The binding site on this HPr family phosphocarrier protein from Pumilibacter poses a problem of mixed chemistry: its helices expose hydrophobic side chains close to polar and positively charged ones, and a binder must accommodate them all. All structures and binding outcomes described here are predictions, not measurements.

Target sequence: MVFKETAVGRVFTHTDAQQIVGRCMRYDSEITFEMGTKKINGKSLMGVISMALKSDDVVTVIAKGDDQEDALAAAVKMLSAKHPE

Starting minibinder, 93 residues: SEIDKLTEKVKKLLDKALKKLKKRKKKAKKKAEEEDSEEIEEEIDELEIKIIALEGFKKDPDDDVKEFIEQGMIDELRKALEDLIELMQSLIN

Predicted structure:
């Protein structure tokens, strides 16, 4: 498995959470977002919405699977982006 | 219960939102056959991503609800269901 800590780049709306989940689901790897004591499945729409991500939140991304390096890079890029992509 | 009512409302709106998104995707794909446009291809990709996220949730929304309850996250669960209702309504409109 691989992991990386990142700072969230902006406030994420409910629509942004939908985009995060949809893109995470394109990877075979398990993707977990850890924030404080919370562990959230990156492929869970309810989970990601409940995080209420905003600028400078610190999230650890954990990816485990055949495409774990690609999954990690994509998730970190999405979370750290200053603008919707 | 209150949670059951919110969950049922989310499920009904989810079906409507998916129908809307799939219709929009079908229209965009038809346009893409008529013209080669990066903007249309980006629209199709965004719609596809939105549909994937909603279909993932549709597979077993009761499992997500049960997981929040097991973690003792009842206030977070109520808010998440309310936020999902707002999201679904925005997609329908």
């Amino acid at each position: 498995m691989v992991f990386k800590e990142t700072a969230v780049g902006r406030v994420f709306t409910h629509t942004d959470a939908q985009q995060i989940v949809g893109r995470c689901m394109r990877y075979d790897s398990e993707i977990t977002f850890e924030m404080g004591t919370k562990k959230i499945n990156g492929k869970s729409l309810m989970g990601v919405i409940s995080m209420a991500l905003k600028s400078d939140d610190v999230v650890t991304v954990i990816a485990k699977g055949d495409d774990q390096e690609d999954a990690l890079a994509a998730a970190v890029k999405m979370l750290s982006a200053k603008h919707p992509e | 219960s209150e949670i059951d009512k919110l969950t049922e409302k989310v499920k009904k709106l989810l079906d409507k939102a998916l129908k809307k998104l799939k219709k929009r995707k079908k229209k965009a794909k038809k346009k893409a056959e008529e013209e080669d446009s990066e903007e249309i291809e980006e629209e199709i990709d965004e719609l596809e991503i939105k549909i994937i996220a909603l279909e993932g949730f549709k597979k077993d929304p009761d499992d997500d609800v049960k997981e929040f309850i097991e973690q003792g996250m009842i206030d977070e669960l109520r808010k998440a269901l309310e936020d999902l209702i707002e999201l679904m309504q925005s997609l329908i409109n």

In the starting model, binder helix 2 lies along the target's Q18-to-R26 stretch, helices 2, 3 and 4 surround target M46, and helix 4 also reaches target H14. Each variant mutates the template, the best binder so far, which is initially the starting design.

## Variant 1

For I49→S with F57→M, the affinity prediction is a decline from the template. In helix 2, binder I49 packs against target Q19, G22, R23 and R26; serine trades most of that packing for hydrogen bonds to Q19 and R26. Binder M57 keeps phenylalanine's contact with target L45 but loses M46. Either loss of packing could be responsible.

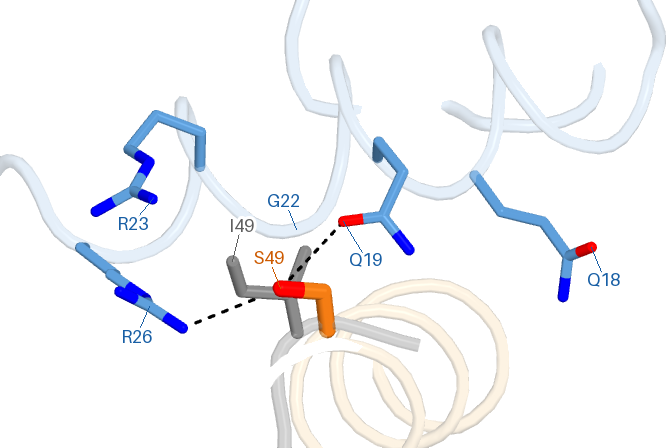
I49→S beside target Q19, G22, R23 and R26, with the old side chain gray, the new one orange and target residues blue. The close-ups each come from a single predicted structure, whose polar contacts are dashed; the description keeps to bonds found in a majority of the models.

## Variant 2

Against the template, I49→N with E86→S likely ties on predicted binding. Asparagine hydrogen-bonds to target Q19 and R26 while still packing on Q19 and G22, which may offset the loss of isoleucine. Binder S86 gives up only a marginal contact with target H14.

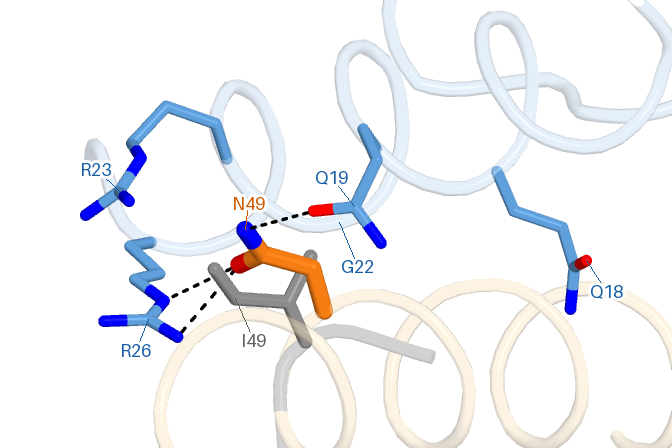
I49→N with target Q19, G22, R23 and R26.

## Variant 3

With L21→F and K50→P installed, the binder is expected to be inferior. Binder L21, in helix 1, only grazes target Q18, and phenylalanine makes no stable contact. Binder P50 still packs on Q18 but lacks lysine's backbone hydrogen bond to it. Proline may also distort helix 2.

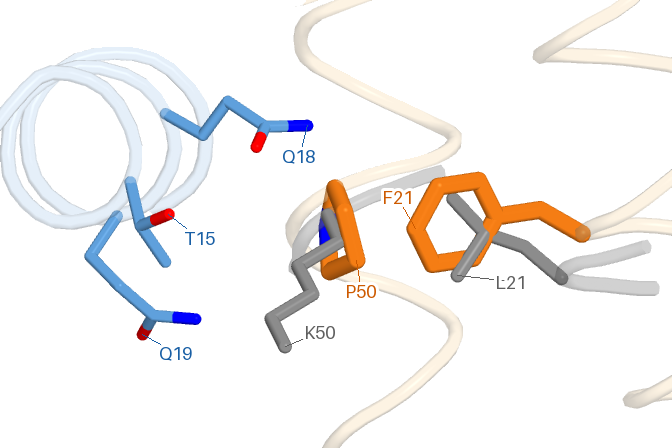
K50→P and L21→F with target T15, Q18 and Q19.

## Variant 4

Predicted binding after A53→G and L54→I is tentatively unchanged. Binder A53 packs on target Q18 and V21, and L54 on Q18; their replacements merely brush V21 or L45. Reduced packing here seems tolerable, although a new salt bridge from binder E76 to target K38 may compensate.

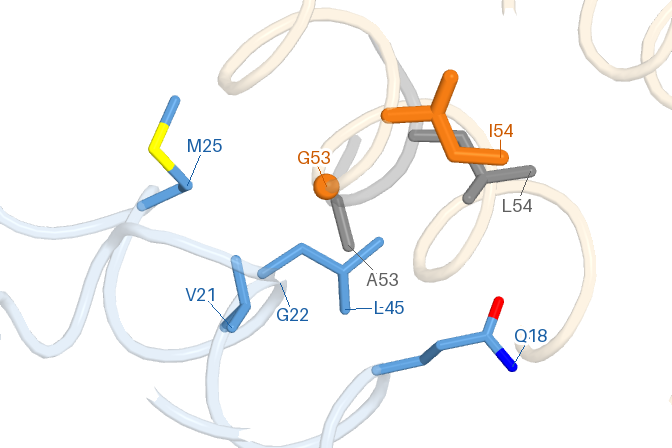
A53→G and L54→I with target Q18, V21 and L45.

## Variant 5

Relative to the template, F57→L with D64→V probably binds worse in the model. Binder L57 retains target M46 but loses L45, while V64 in helix 3 packs on M46 as aspartate does. Like methionine, leucine may cover this hydrophobic patch less well than an aromatic ring.

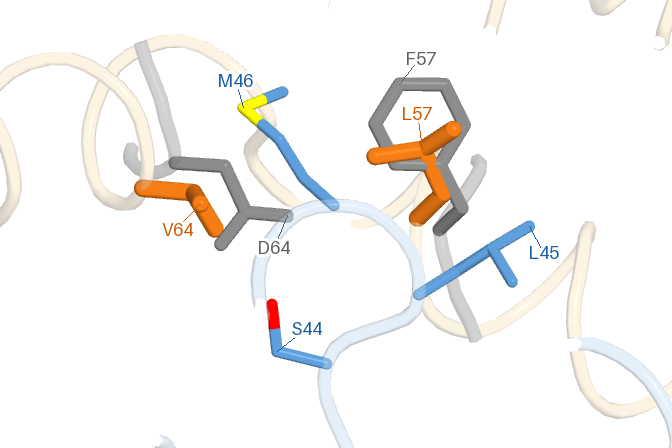
D64→V and F57→L with target S44, L45 and M46.

## Variant 6

The D45→E, L84→W variant is predicted to perform far worse than the template, and no reliable binding arrangement emerges. In the template, binder D45 forms a salt bridge with target R26, and L84 in helix 4 nestles against target L45, M46 and I49. Glutamate preserves the charge, so the bulk of tryptophan is the likelier cause.

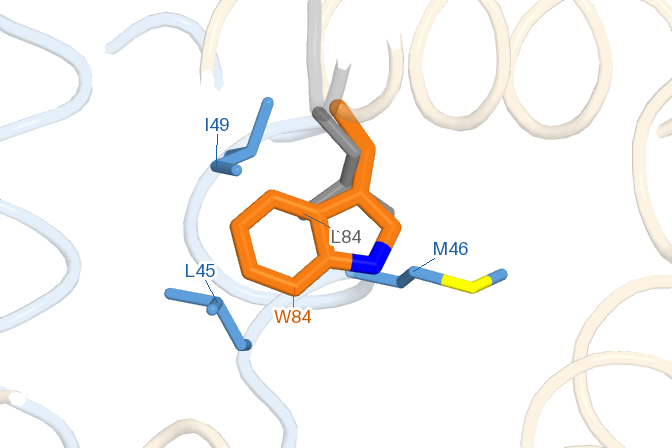
L84→W with target L45, M46 and I49.

## Variant 7

For D45→Q with E46→Q, computed affinity declines from the template. Neutral binder Q45 forfeits the salt bridge to target R26, while position 46 remains barely within reach of target Q19. Removing negative charge near the target's arginines plausibly costs binding.

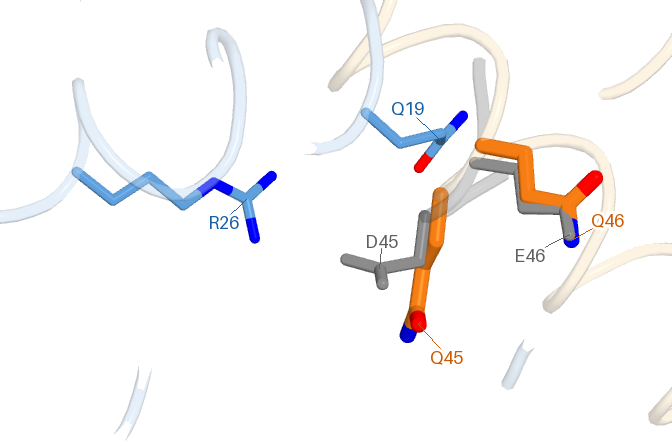
E46→Q and D45→Q with target Q19 and R26.

## Variant 8

Against the template, D83→S with L87→E likely loses by a wide predicted margin. Binder S83 still touches target H14 but loses aspartate's hydrogen bond to it and the contact with target I49. Binder E87 replaces leucine's packing on target H14 and Q18 with hydrogen bonds to T15 and Q18. Nearby, binder L84 loses target M46 and I49, suggesting that helix 4 sits less snugly.

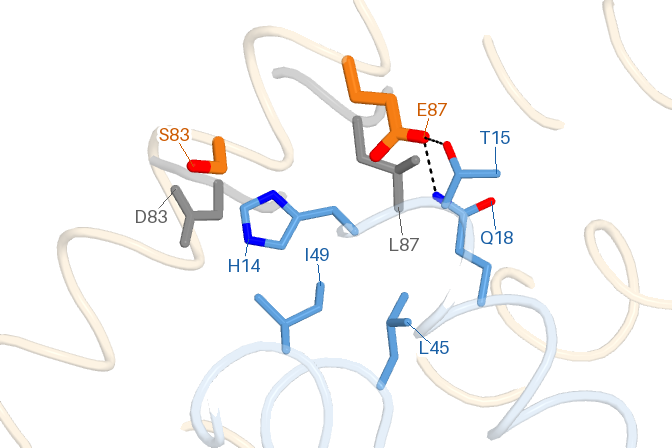
L87→E and D83→S with target H14, T15, Q18 and I49.

## Variant 9

With A80→Y and L84→Y installed, the binder is expected to be greatly inferior, and its placement becomes uncertain. The original alanine and leucine both pack on target M46. Large rings on adjacent turns of helix 4 probably crowd this surface.

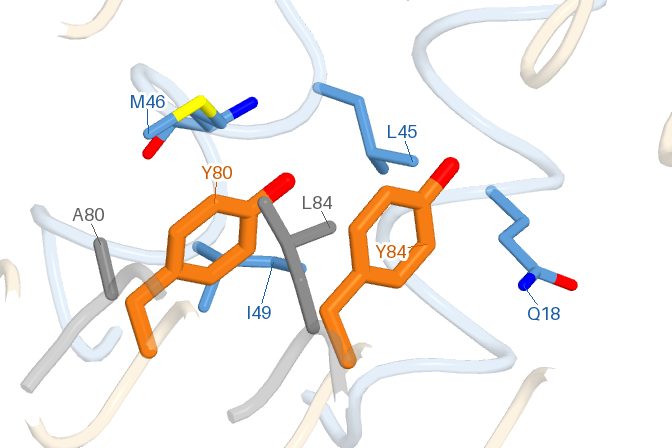
A80→Y and L84→Y with target L45, M46 and I49.

## Variant 10

Modelled binding after I49→P and L87→V is tentatively reduced. Binder P49 keeps target Q19 and G22, but loses R23 and R26 and may strain helix 2. The shorter binder V87 reaches target H14 but no longer Q18. Neither mutation supplies a polar contact in return.

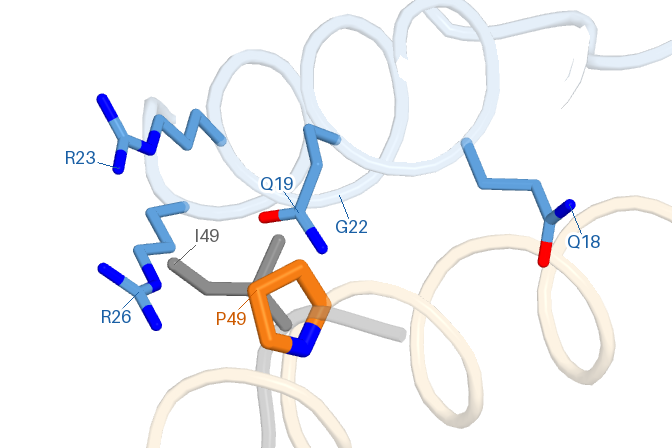
I49→P with target Q19, G22, R23 and R26.

## Variant 11

Relative to the template, A53→N with F57→Q is predicted to bind worse. Binder N53 keeps alanine's contacts, adds target L45 and hydrogen-bonds to the backbone of target Q18. Binder Q57 exchanges packing on target L45 and M46 for a hydrogen bond to the M46 backbone. These bonds apparently do not repay the lost aromatic packing.

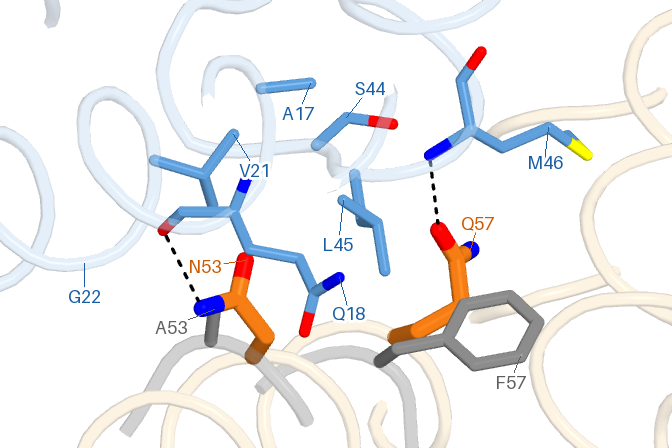
A53→N and F57→Q with target Q18, V21, L45 and M46.

## Variant 12

The E76→K, L84→E variant performs far worse than the template in prediction, with no dependable bound structure. Binder E76 has no persistent target contact in the template, whereas L84 faces target L45, M46 and I49. The cost of burying a carboxylate among these hydrophobic residues is the likelier explanation.

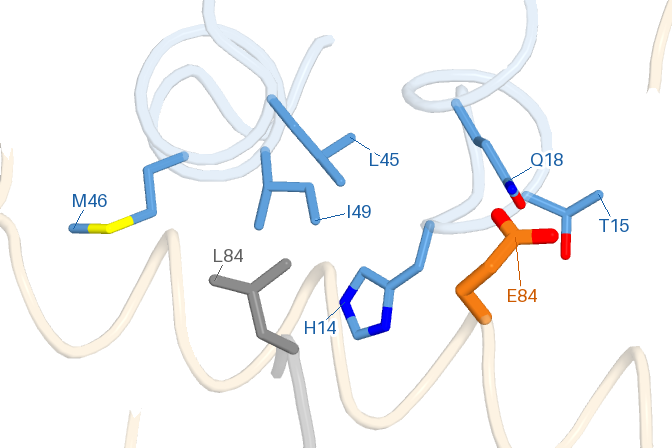
L84→E, laid onto the template's pose, with target L45, M46 and I49.

## Variant 13

For K50→L with A53→Y, the affinity prediction is a steep decline from the template, and the binder cannot be placed with confidence. Both original residues contact target Q18, and A53 also meets V21. Tyrosine may not fit where alanine lies so close to the target helix, though leucine could contribute.

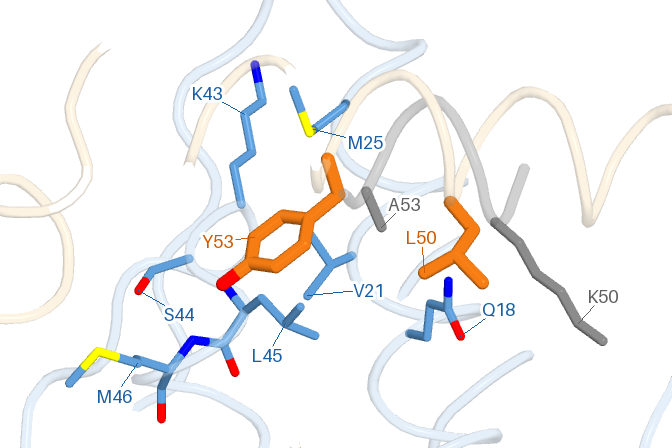
A53→Y and K50→L, laid onto the template's pose, with target Q18, V21 and L45.

## Variant 14

Against the template, A53→D with L91→Q likely loses heavily on computed binding. Binder D53 loses target V21 and only skims Q18 and G22, while binder I49 loses target Q19, G22 and R23. Binder Q91 turns a faint contact with target Q18 into a hydrogen bond. The charge at 53 plausibly unseats helix 2.

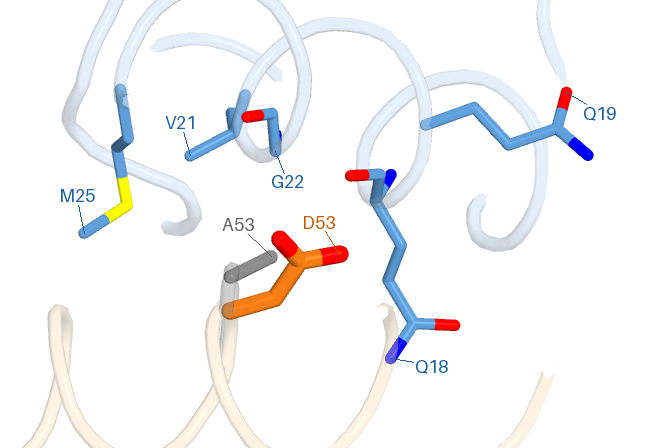
A53→D with target Q18, V21 and G22.

## Variant 15

With K50→I and L77→Q installed, the binder is predicted to be much inferior. Binder I50 packs on target Q18 without the backbone hydrogen bond, but variants that tie also lose that bond. Binder Q77 still meets target M46, now with a polar side chain. The contacts do not explain so large a drop.

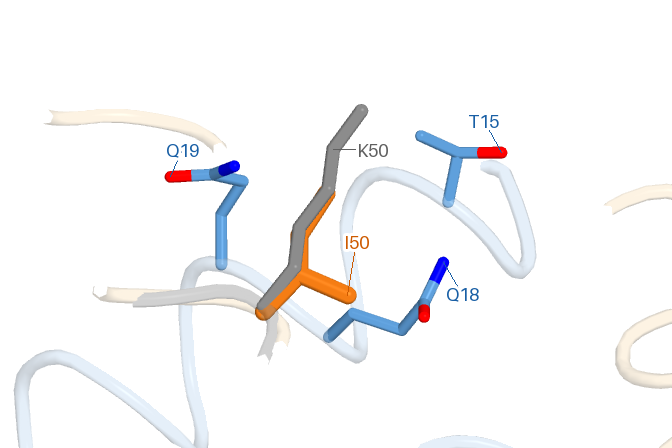
K50→I with target T15, Q18 and Q19.

## Variant 16

Predicted binding after E46→N and D83→A is tentatively improved, and this variant becomes the template. Binder N46 lightly touches target R23 as well as Q19. Binder A83 keeps its packing on target H14 but loses the hydrogen bond and target I49, while binder V65 gains target M46. Alanine may stabilize helix 4 and be easier to bury than aspartate, but neither mutation is tested alone.

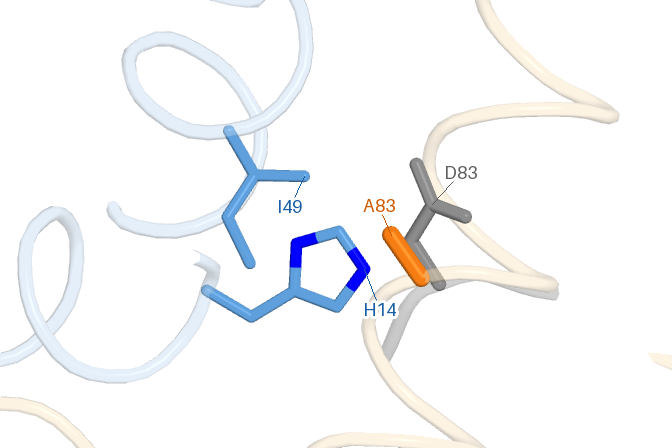
D83→A with target H14 and I49.

## Variant 17

Relative to the new template, E76→L with L84→F is expected to bind far worse. Binder L76 moves from the fringe of target K38 onto S50. Binder F84 keeps leucine's partners, target L45, M46 and I49, yet binder F57 loses target L45 and binder V65 loses M46. The larger ring may displace its neighbors, consistent with the other aromatic substitutions at 84.

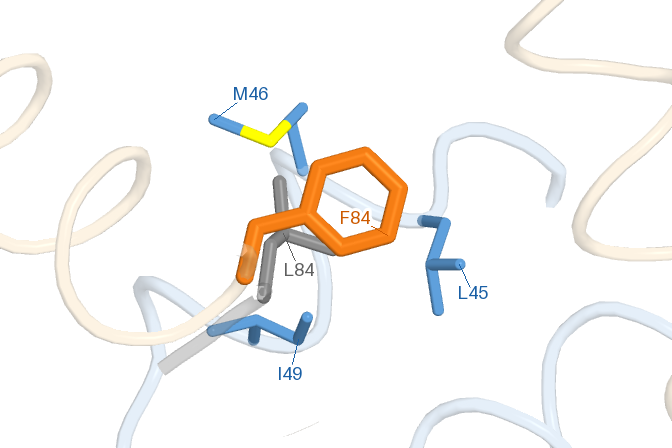
L84→F with target L45, M46 and I49.

## Variant 18

The I49→D, A80→V variant is predicted to perform better than the template and replaces it. Binder D49 still packs on target Q19, G22 and R23, and adds salt bridges to R23 and R26, which serine, asparagine and proline cannot form. Binder V80 packs against target M46, I49 and S50, which alanine scarcely reaches in this template. Binder N46 also gains a hydrogen bond to target Q19. Charge pairing and fuller packing may both contribute.

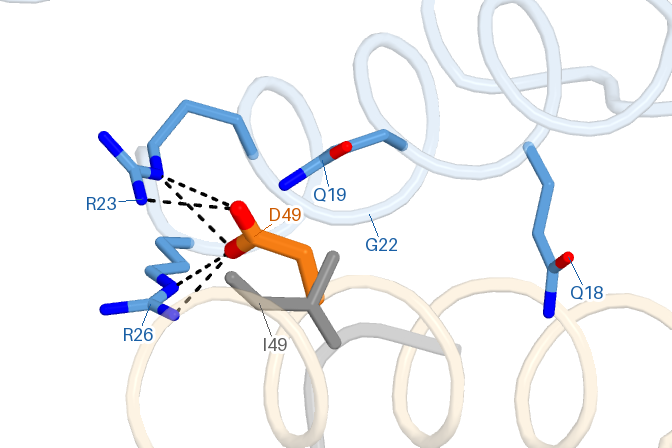
I49→D with target Q19, G22, R23 and R26.

## The resulting design

The best design carries E46→N, I49→D, A80→V and D83→A. Its interface is modelled with confidence, and it is predicted to bind far better than the starting design.

Final sequence: SEIDKLTEKVKKLLDKALKKLKKRKKKAKKKAEEEDSEEIEEEIDNLEDKIIALEGFKKDPDDDVKEFIEQGMIDELRKVLEALIELMQSLIN

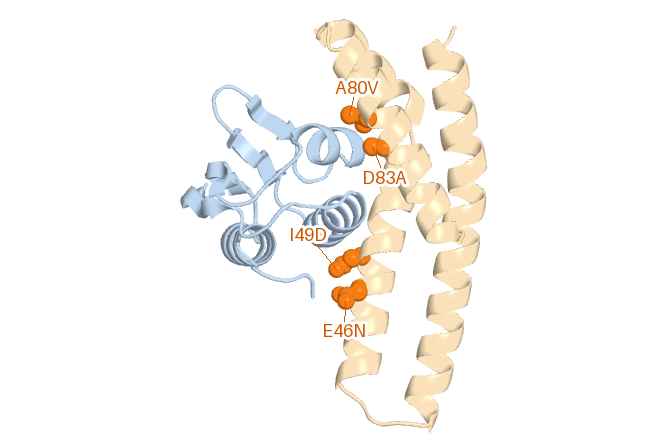
The final complex, with the target pale blue, the binder pale orange and side chains that differ from the start as orange spheres.

## What the predictions favor

Because mutations come in pairs, preferences at single positions remain inferences. Around target L45, M46 and I49, the predictions favor closely fitted hydrophobic side chains: phenylalanine at binder 57, valine at 80 and leucine at 84, supported by V65 and F68. They disfavor aromatic or charged residues at 84, tyrosine at 80, and replacing the ring at 57.

Opposite target R23 and R26, they favor aspartates at binder 45 and 49, with N46 hydrogen-bonding to target Q19. Along target H14, Q18 and V21, they favor keeping binder K50 and L87, alanine at 83, and a small uncharged residue at 53. Proline in helix 2, bulk or charge at 53, and polar replacements for binder L77 or L87 all accompany weaker predicted binding, even where new hydrogen bonds form.